Scientist: The target is a YdeI/OmpD-associated family protein from Phenylobacterium sp.

Target sequence: MDTLFFPTPADFRRWLAEHHTSQTELSVGFWKVGSGKPSMTWPQSVDQALAHGWIDGVRHRIDEEAYRIRFTPRKASGIWSQVNLKRYVELDALGLIAPAGRAAYQAGKARSRQYSYEKPAEVFTAAELAQFQANAKAWAGF

Starting nanobody, numbered sequentially like the target: QVQLQESGGGLVQAGGSLRLSCAASGSISSIPQMGWYRQAPGKQREFVAISASGFTIYAGSVKGRFTISRDNAKNTVYLQMNSLEPEDTAVYYCNVVERNRLYWGQGTQVTVSA

The predicted pose of the binder on its target:
């Protein structure tokens, strides 16, 4: 499995849109801050993965300026962290979730209800939603 | 390991063309990610183009003018640079990502005169 570097989150989004059903994994490379090389950030990569029903794995060092993370499709049996549940809801409210991301969330939510009824995901405030929705380029920059 | 040899740089007038080559040798898998970065004096190194299996990415500033291609039999990546502008003046570096290792060429100078 070869590592791919994505200069922007939009590049990773395009890869996911084209390959998320045909590929079972991807090693994604990241240039560290201070390397002088443009790179998608780790938080940006998580947003793209959430949007397409994928999840990040463990970070591995490449060298002094780069690291990699393995991304895979979310399994229906997989457990969602509260951070990821909150972030999904935020992205969905902004219209940034693709159909595969919605399908993965619904499968994970149904499983979460089976095991826990007492800790619902946090949601955006009205102020947060209004602020993000005022940015007409949110999807293009994503 | 992998060794990279870049060539094809030089001096060209604005509007002209150049073709850069980067030949990779050594222990190489069948289709690694190969690409080009550039660094102008006093600036940070910036992304130019990437070629991977079934996937290409261009920097916005070069899209439509530059074309990345590869010859997998020769383990060589090319950058066809058309409609060159003075702002394209930089040292161009080849990058290869092979078995989760990063390899860089020594760089080749491209100078575009007005």
């Amino acid at each position: 499995m070869d590592t791919l570097f994505f200069p922007t989150p939009a590049d990773f989004r395009r890869w996911l849109a084209e390959h998320h059903t045909s590929q079972t994994e991807l090693s994604v490379g990241f240039w560290k801050v201070g390397s002088g090389k443009p790179s998608m950030t780790w938080p940006q990569s998580v947003d793209q993965a959430l949007a397409h029903g994928w999840i990040d794995g463990v970070r591995h060092r490449i060298d002094e300026e780069a690291y990699r993370i393995r991304f895979t499709p979310r399994k229906a049996s997989g457990i969602w962290s509260q951070v990821n549940l909150k972030r999904y809801v935020e992205l969905d409210a902004l219209g940034l979730i693709a159909p595969a991301g919605r399908a993965a969330y619904q499968a994970g939510k149904a499983r979460s209800r089976q095991y826990s009824y007492e800790k619902p995901a946090e949601v955006f405030t009205a102020a947060e939603l209004a602020q993000f929705q005022a940015n007409a380029k949110a999807w293009a920059g994503f | 390991q992998v060794q990279l040899q870049e060539s094809g740089g030089g001096l060209v007038q604005a509007g002209g063309s150049l073709r850069l080559s980067c030949a990779a040798s050594g222990s190489i898998s069948s289709i690694p990610q190969m690409g080009w970065y550039r660094q102008a004096p006093g600036k940070q190194r910036e992304f130019v183009a990437i070629s991977a299996s079934g996937f290409t990415i261009y920097a916005g500033s070069v899209k439509g003018r530059f074309t990345i291609s590869r010859d997998n039999a020769k383990n060589t990546v090319y950058l066809q640079m058309n409609s060159l502008e003075p702002e394209d003046t930089a040292v161009y570096y080849c990058n290869v990502v092979e078995r989760n290792r990063l390899y860089w060429g020594q760089g080749t100078q491209v100078t575009v005169s007005a």

All structures and binding effects here are computed predictions, not laboratory measurements.

Does aspartate in place of the binder's Ile57 raise, lower or preserve binding?

Colleague: It lowers predicted binding sharply. Ile57, in CDR2, rests against the target's Phe6, Pro7 and Asp11, and with aspartate no reliable complex emerges. A carboxylate probably suits neither the hydrophobic rings nor the negative charge of Asp11. The starting design remains the incumbent.

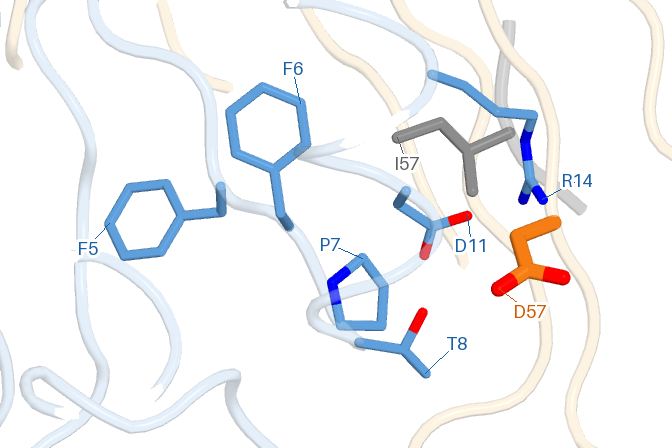
Aspartate in place of Ile57 near target Phe6, Pro7 and Asp11, with the old side chain gray, the new one orange and target residues blue. The close-ups each come from a single predicted structure, whose polar contacts are dashed; the text follows the consensus of the predictions, so the two can differ.

Scientist: Is tryptophan in place of the binder's Pro32, with tyrosine in place of Gly54, a neutral change?

Colleague: No, it's predicted to be very detrimental. Pro32 in CDR1 only grazes the target's Asp2, as Gly54 in CDR2 does its His19. The candidate has no dependable pose. Either large ring might crowd the interface, but their effects can't be separated.

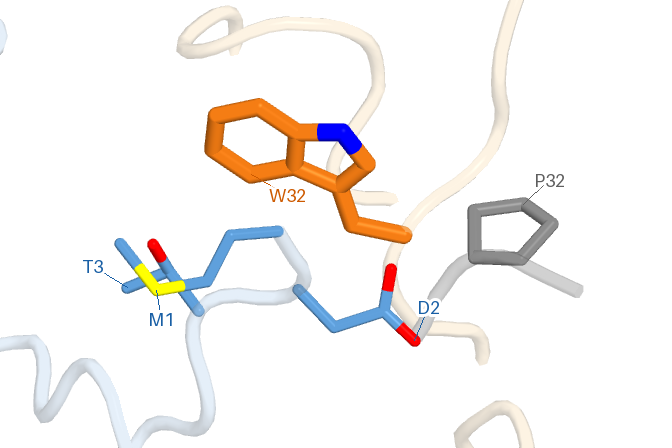
Tryptophan in place of Pro32, with target Met1, Asp2 and Thr3.

Scientist: Would arginine in place of the binder's Pro32 and aspartate in place of Asn100 hurt how it sticks?

Colleague: Yes, they're predicted to hurt badly. Asn100, in CDR3, hydrogen-bonds to the target's Thr3 and lies against its Arg68. The new charges look complementary to the target's Asp2 and Arg68, yet no convincing pose forms. Nearby opposite charges don't guarantee a fit.

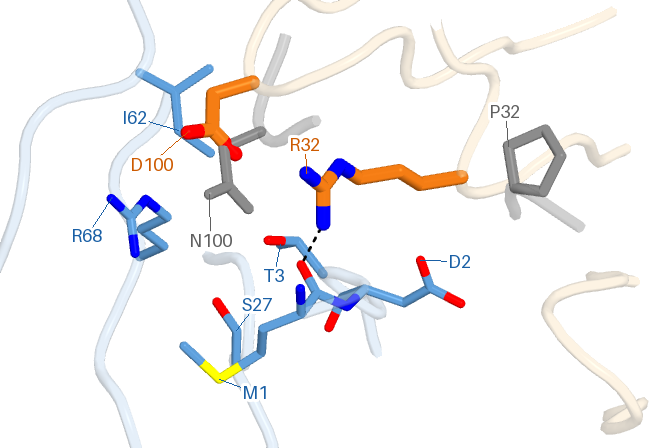
Arginine in place of Pro32 and aspartate in place of Asn100, with target Asp2, Thr3 and Arg68.

Scientist: Explain what valine in place of the binder's Ile31, with glycine in place of Leu102, does to binding.

Colleague: The pair impairs predicted binding. Leu102 in CDR3 sits against the target's Phe5, Trp31 and Ile62, whereas glycine scarcely reaches Trp31. In CDR1, Val31 loses isoleucine's faint touch on target Asp2. The binder's Tyr37 gains contact with target Pro38, but the lost hydrophobic packing probably matters more.

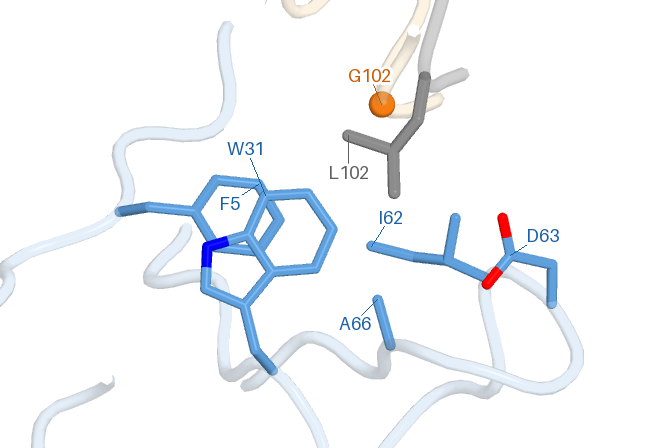
Glycine in place of Leu102, with target Phe5, Trp31 and Ile62.

Scientist: Is glycine in place of the binder's Leu102 tolerated on its own, without loss of affinity?

Colleague: No, much of the predicted affinity is lost, and the pose becomes uncertain. Glycine leaves no side chain for the target's Trp31 and may make CDR3 floppier. The contacts don't explain why the version with Val31 suffers less.

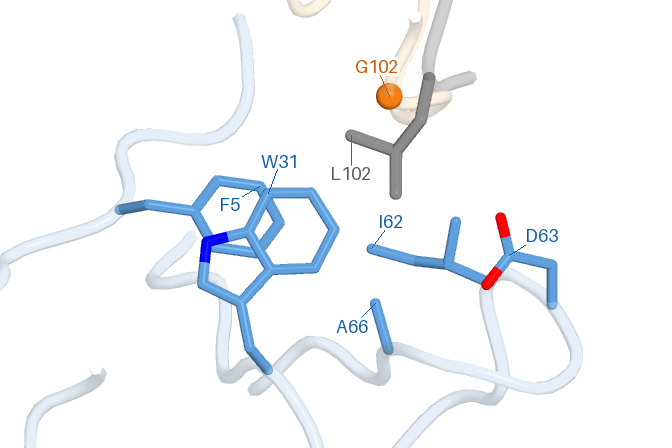
Glycine in place of Leu102 as a single mutation, with target Phe5, Trp31 and Ile62.

Scientist: Say what leucine in place of the binder's Ile31 and alanine in place of Leu102 do to the interaction.

Colleague: They tighten it in the prediction, and this candidate becomes the incumbent. Leu31 still just brushes the target's Asp2. Ala102 gives up target Phe5 and Ile62 but keeps Trp31. Elsewhere, the binder's Gln33 settles against Phe5, its Tyr37 meets Pro38, and its Arg99 backbone bonds to Thr3, although Asn100 loses contacts. Binder Glu98 also no longer sits near the like-charged Asp2. Perhaps a methyl group preserves enough packing while allowing the binder to reseat, but neither mutation can take sole credit.

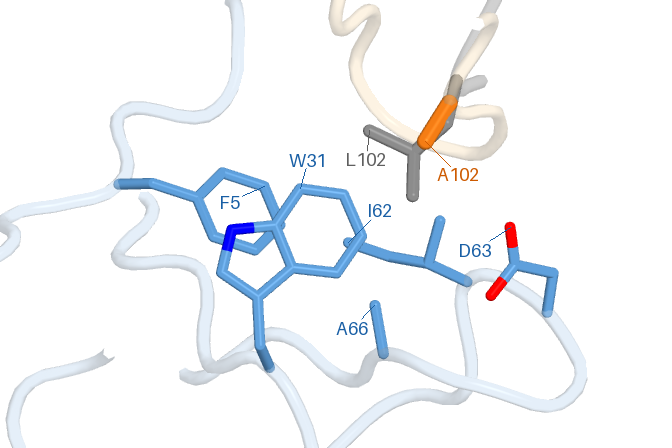
Alanine in place of Leu102, with target Phe5, Trp31 and Ile62.

Scientist: Does tyrosine in place of the binder's Gln33, with glutamate in place of Arg99, raise, lower or preserve binding?

Colleague: It greatly lowers predicted binding, leaving no trustworthy pose. Gln33 in CDR1 lies on the target's Leu4 and Phe5 and hydrogen-bonds to the Phe5 backbone. Arg99 in CDR3 bonds through its backbone to target Thr3 and Arg68. Glutamate would remove the repulsion with Arg68, but tyrosine may be unable to reproduce glutamine's bond. Either mutation could be responsible.

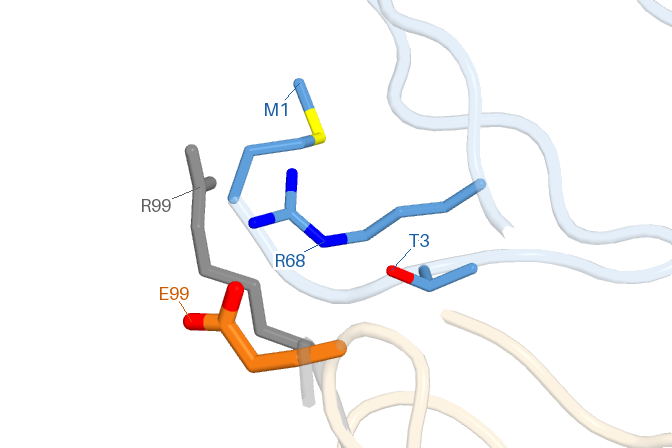
Glutamate in place of Arg99, laid onto the earlier design's pose, with target Met1, Thr3 and Arg68.

Scientist: Are asparagine in place of the binder's Pro32 and lysine in place of Ser53 neutral for binding?

Colleague: No, they're predicted to be beneficial, and both carry forward. Where proline hardly met the target, Asn32 rests on its Asp2 and hydrogen-bonds to its Thr3 backbone. The binder's Asn100 regains Thr3 and Arg68, while its Arg99 loses backbone bonds and its Ala52 loses packing on Leu4. Position 53, in CDR2, makes no lasting contact either way. That points to asparagine's amide, though no candidate isolates it.

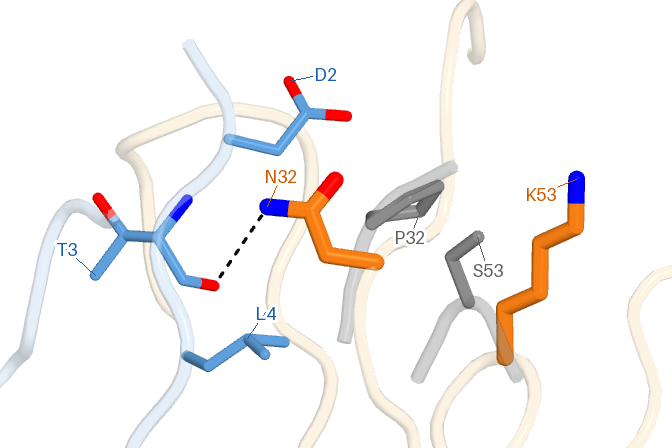
Asparagine in place of Pro32 and lysine in place of Ser53, with target Asp2, Thr3 and Leu4.

Scientist: Would aspartate in place of the binder's Asn95 and arginine in place of Asn100 hurt binding?

Colleague: Yes, severely, according to the prediction, which finds no settled pose. Asn95 in CDR3 only skims the target's Trp31. Asn100 now bonds to target Thr3 and the backbones of Met1 and Thr3, and leans on Arg68. Arginine could disrupt those bonds and repel Arg68, while aspartate would put a charge beside an aromatic surface.

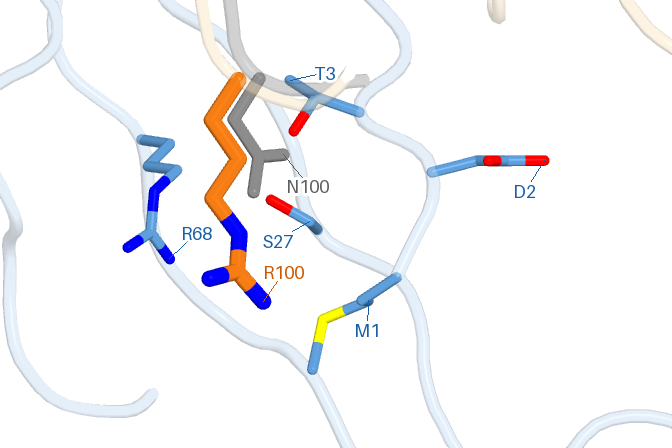
Arginine in place of Asn100, with target Met1, Thr3 and Arg68.

Scientist: Explain what phenylalanine in place of both Ile57 and Asn95 does to the binder.

Colleague: It strongly impairs predicted binding, despite new contacts. Ile57 touches only the target's Asp11 in the incumbent, while Phe57 also reaches Phe6, Pro7 and Arg14. Phe95 covers target Phe5 and Trp31. However, the binder's Phe55 loses Phe6, its Val97 loses Thr3, and its Asn100 loses Arg68. The rings may win their contacts by displacing better ones.

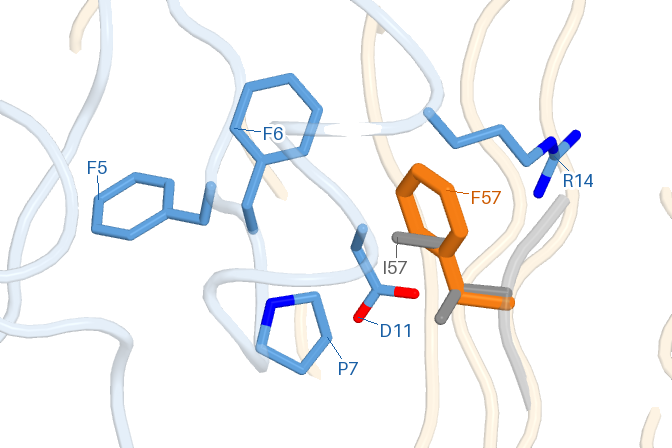
Phenylalanine in place of Ile57, with target Phe6, Pro7, Asp11 and Arg14.

Scientist: Is aspartate in place of the binder's Asn100 tolerated by itself?

Colleague: No, predicted affinity is lost. Asp100 forms a salt bridge with the target's Arg68, but the hydrogen bonds to Met1 and Thr3 disappear. Aspartate's side chain can't donate a hydrogen bond as asparagine's does, and that network seems to be worth more than the charge pair.

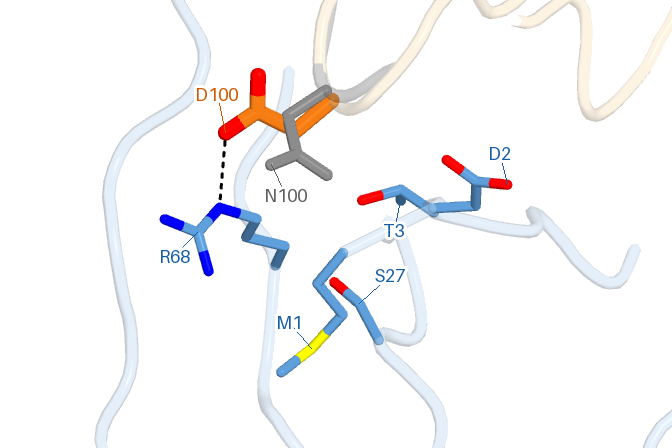
Aspartate in place of Asn100, with target Met1, Thr3 and Arg68.

Scientist: Say what valine in place of the binder's Phe55 and methionine in place of Val97 do to the interaction.

Colleague: They're expected to loosen it drastically, and no credible pose remains. Phe55 in CDR2 nestles among the target's Phe6, Arg14 and Trp15, and Val97 in CDR3 lies on its Thr3 and Phe5. Valine may underfill the first site, and methionine may overfill the second.

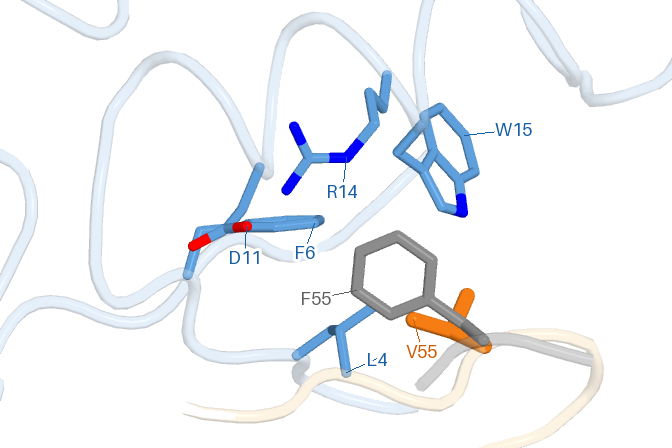
Valine in place of Phe55, with target Phe6, Arg14 and Trp15.

Scientist: Does lysine in place of the binder's Gln33, with leucine in place of Ile50, raise, lower or preserve binding?

Colleague: It lowers predicted binding steeply, with no clear pose. Lysine lacks the amide that Gln33 offers the target's Phe5 backbone, and brings a charge to a hydrophobic spot. Ile50 in CDR2 sits on target Pro7, where leucine's different branching could also matter.

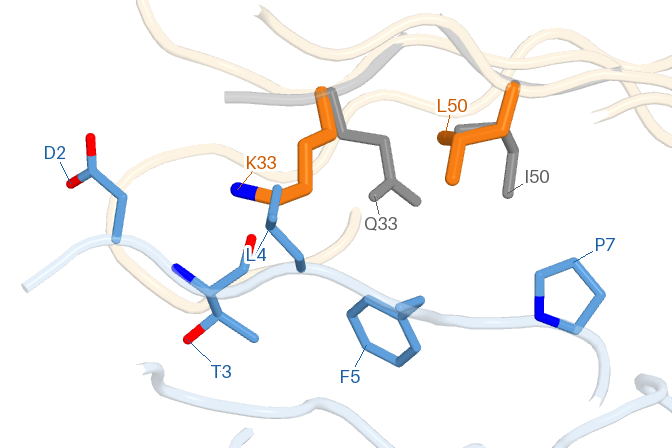
Lysine in place of Gln33 and leucine in place of Ile50, laid onto the earlier design's pose, with target Leu4, Phe5 and Pro7.

Scientist: Is tryptophan in place of the binder's Ala52, with histidine in place of Val97, neutral?

Colleague: No, it's highly detrimental in the prediction. Ala52 in CDR2 just grazes the target's Leu4, while Trp52 spreads over Asp2, Thr3, Leu4 and Leu26 and bonds to the Thr3 backbone. His97 keeps target Phe5 and trades Thr3 for Trp31. The binder's Lys53 even gains a salt bridge to Asp2. But its Ser30 and Asn32 lose their bonds to Asp2 and Thr3, and its Phe55 again loses Phe6. Added bulk seems to disturb the existing fit.

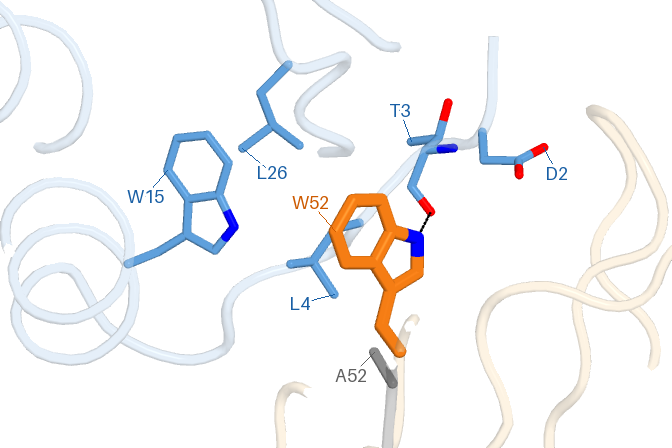
Tryptophan in place of Ala52, with target Asp2, Thr3, Leu4 and Leu26.

Scientist: Would methionine in place of the binder's Ile57 hurt how it sticks?

Colleague: No, it should help, actually, so this candidate takes over as the incumbent on predicted binding. Met57 keeps the contact with the target's Asp11 and adds Phe6. Uncharged and flexible, it can plausibly reach that ring without the repulsion of aspartate or the bulk of phenylalanine.

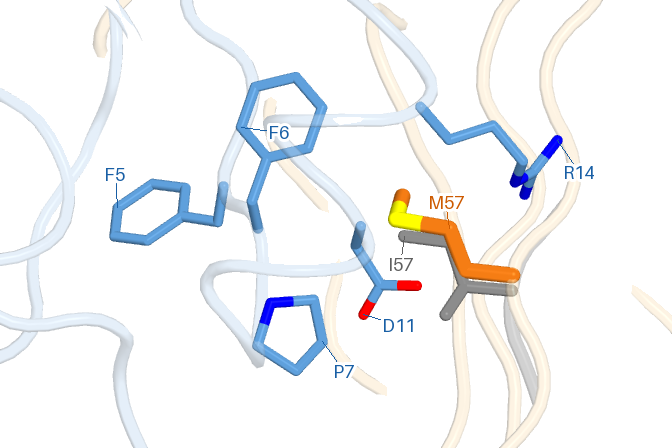
Methionine in place of Ile57, with target Phe6, Pro7 and Asp11.

Scientist: Explain what methionine in place of the binder's Asn95 and histidine in place of Asn100 do to binding.

Colleague: They leave predicted binding about unchanged, so the incumbent stays. Met95 loses the marginal contact with the target's Trp31. His100 still bonds to target Thr3 and the Met1 backbone, and still lies against Arg68. Histidine can donate hydrogen bonds while neutral, which may let it stand in for asparagine.

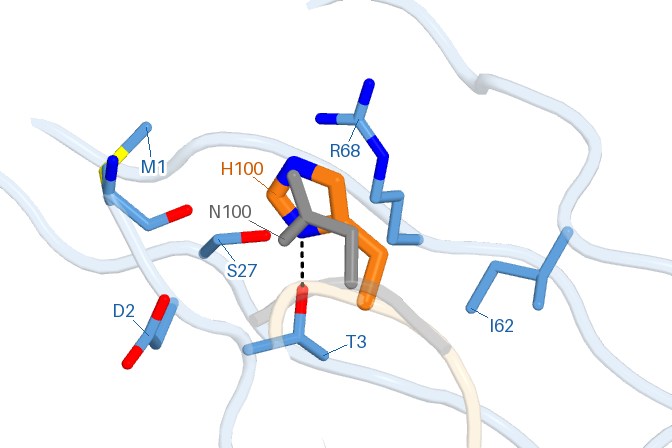
Histidine in place of Asn100, with target Met1, Thr3 and Arg68.

Scientist: Are phenylalanine in place of the binder's Gln33 and asparagine in place of Arg99 tolerated without loss of affinity?

Colleague: No, predicted affinity falls heavily, and no reliable pose is found. Phenylalanine's side chain can't hydrogen-bond to the target's Phe5 backbone as Gln33 does. Arg99 bonds to target Thr3 backbone to backbone, which asparagine could in principle preserve. That casts suspicion on position 33 without proving it.

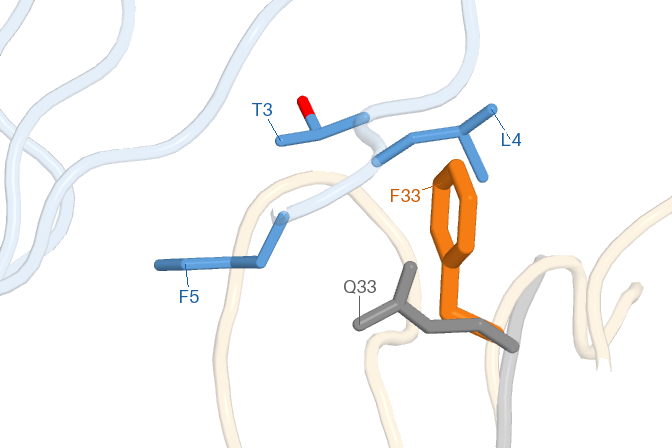
Phenylalanine in place of Gln33, laid onto the earlier design's pose, with target Thr3, Leu4 and Phe5.

Scientist: Say what aspartate in place of the binder's Asn32 and tyrosine in place of Phe55 do to the interaction.

Colleague: They're predicted to loosen it greatly, leaving the pose unresolved. Asp32 would face the target's Asp2 with a like charge and lose the amide that bonds to its Thr3 backbone. Tyr55 would bring a hydroxyl among target Phe6, Arg14 and Trp15. Either small change might be enough.

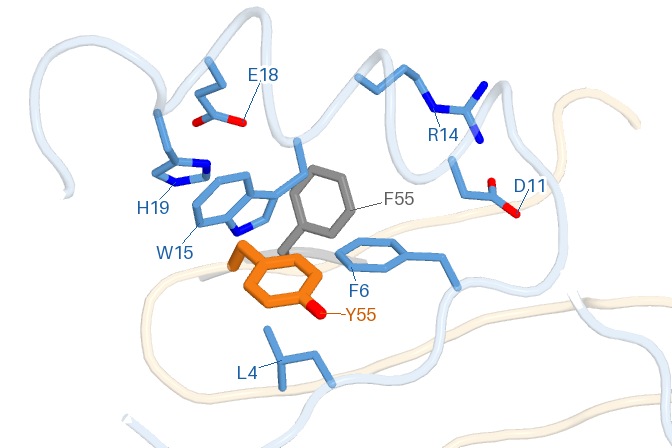
Tyrosine in place of Phe55, with target Phe6, Arg14 and Trp15.

Scientist: Which design comes out best overall?

Colleague: The one carrying Leu31, Asn32, Lys53, Met57 and Ala102. Its predicted binding is far better than the starting design's, and its interface is modelled with confidence.

Final sequence: QVQLQESGGGLVQAGGSLRLSCAASGSISSLNQMGWYRQAPGKQREFVAISAKGFTMYAGSVKGRFTISRDNAKNTVYLQMNSLEPEDTAVYYCNVVERNRAYWGQGTQVTVSA

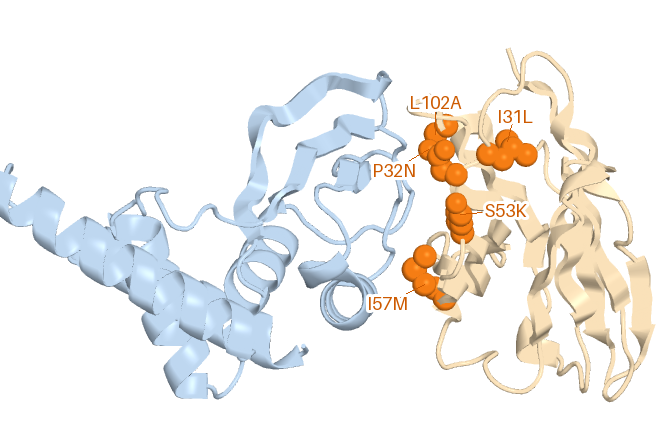
The whole final complex, with the target pale blue, the binder pale orange and side chains that differ from the start as orange spheres.

Scientist: What does this target want from a binder?

Colleague: The predictions favor neutral hydrogen-bonding groups along the target's N-terminal stretch, from Met1 to Phe5. The binder supplies these through Ser30, Asn32, Gln33, the backbone of Arg99, and Asn100, where histidine also appears acceptable.

They also favor closely fitted hydrophobic side chains. The binder's Phe55 lies among target Phe6, Arg14 and Trp15, with flexible Met57 reaching Phe6. Its Phe47 and Ile50 cover Pro7, Val97 covers Phe5, and Ala102 and Trp104 meet Trp31.

The clearest things to avoid on the binder are aspartate at 57 or 100 and glycine at 102. Every candidate that replaces Gln33, Phe55 or Val97 also fares poorly, as do those with new aromatic rings at 32, 52, 54, 57 or 95, though all of these involve paired mutations. Extra packing or a salt bridge is not predicted to pay when it comes at the cost of the existing hydrogen bonds and fit.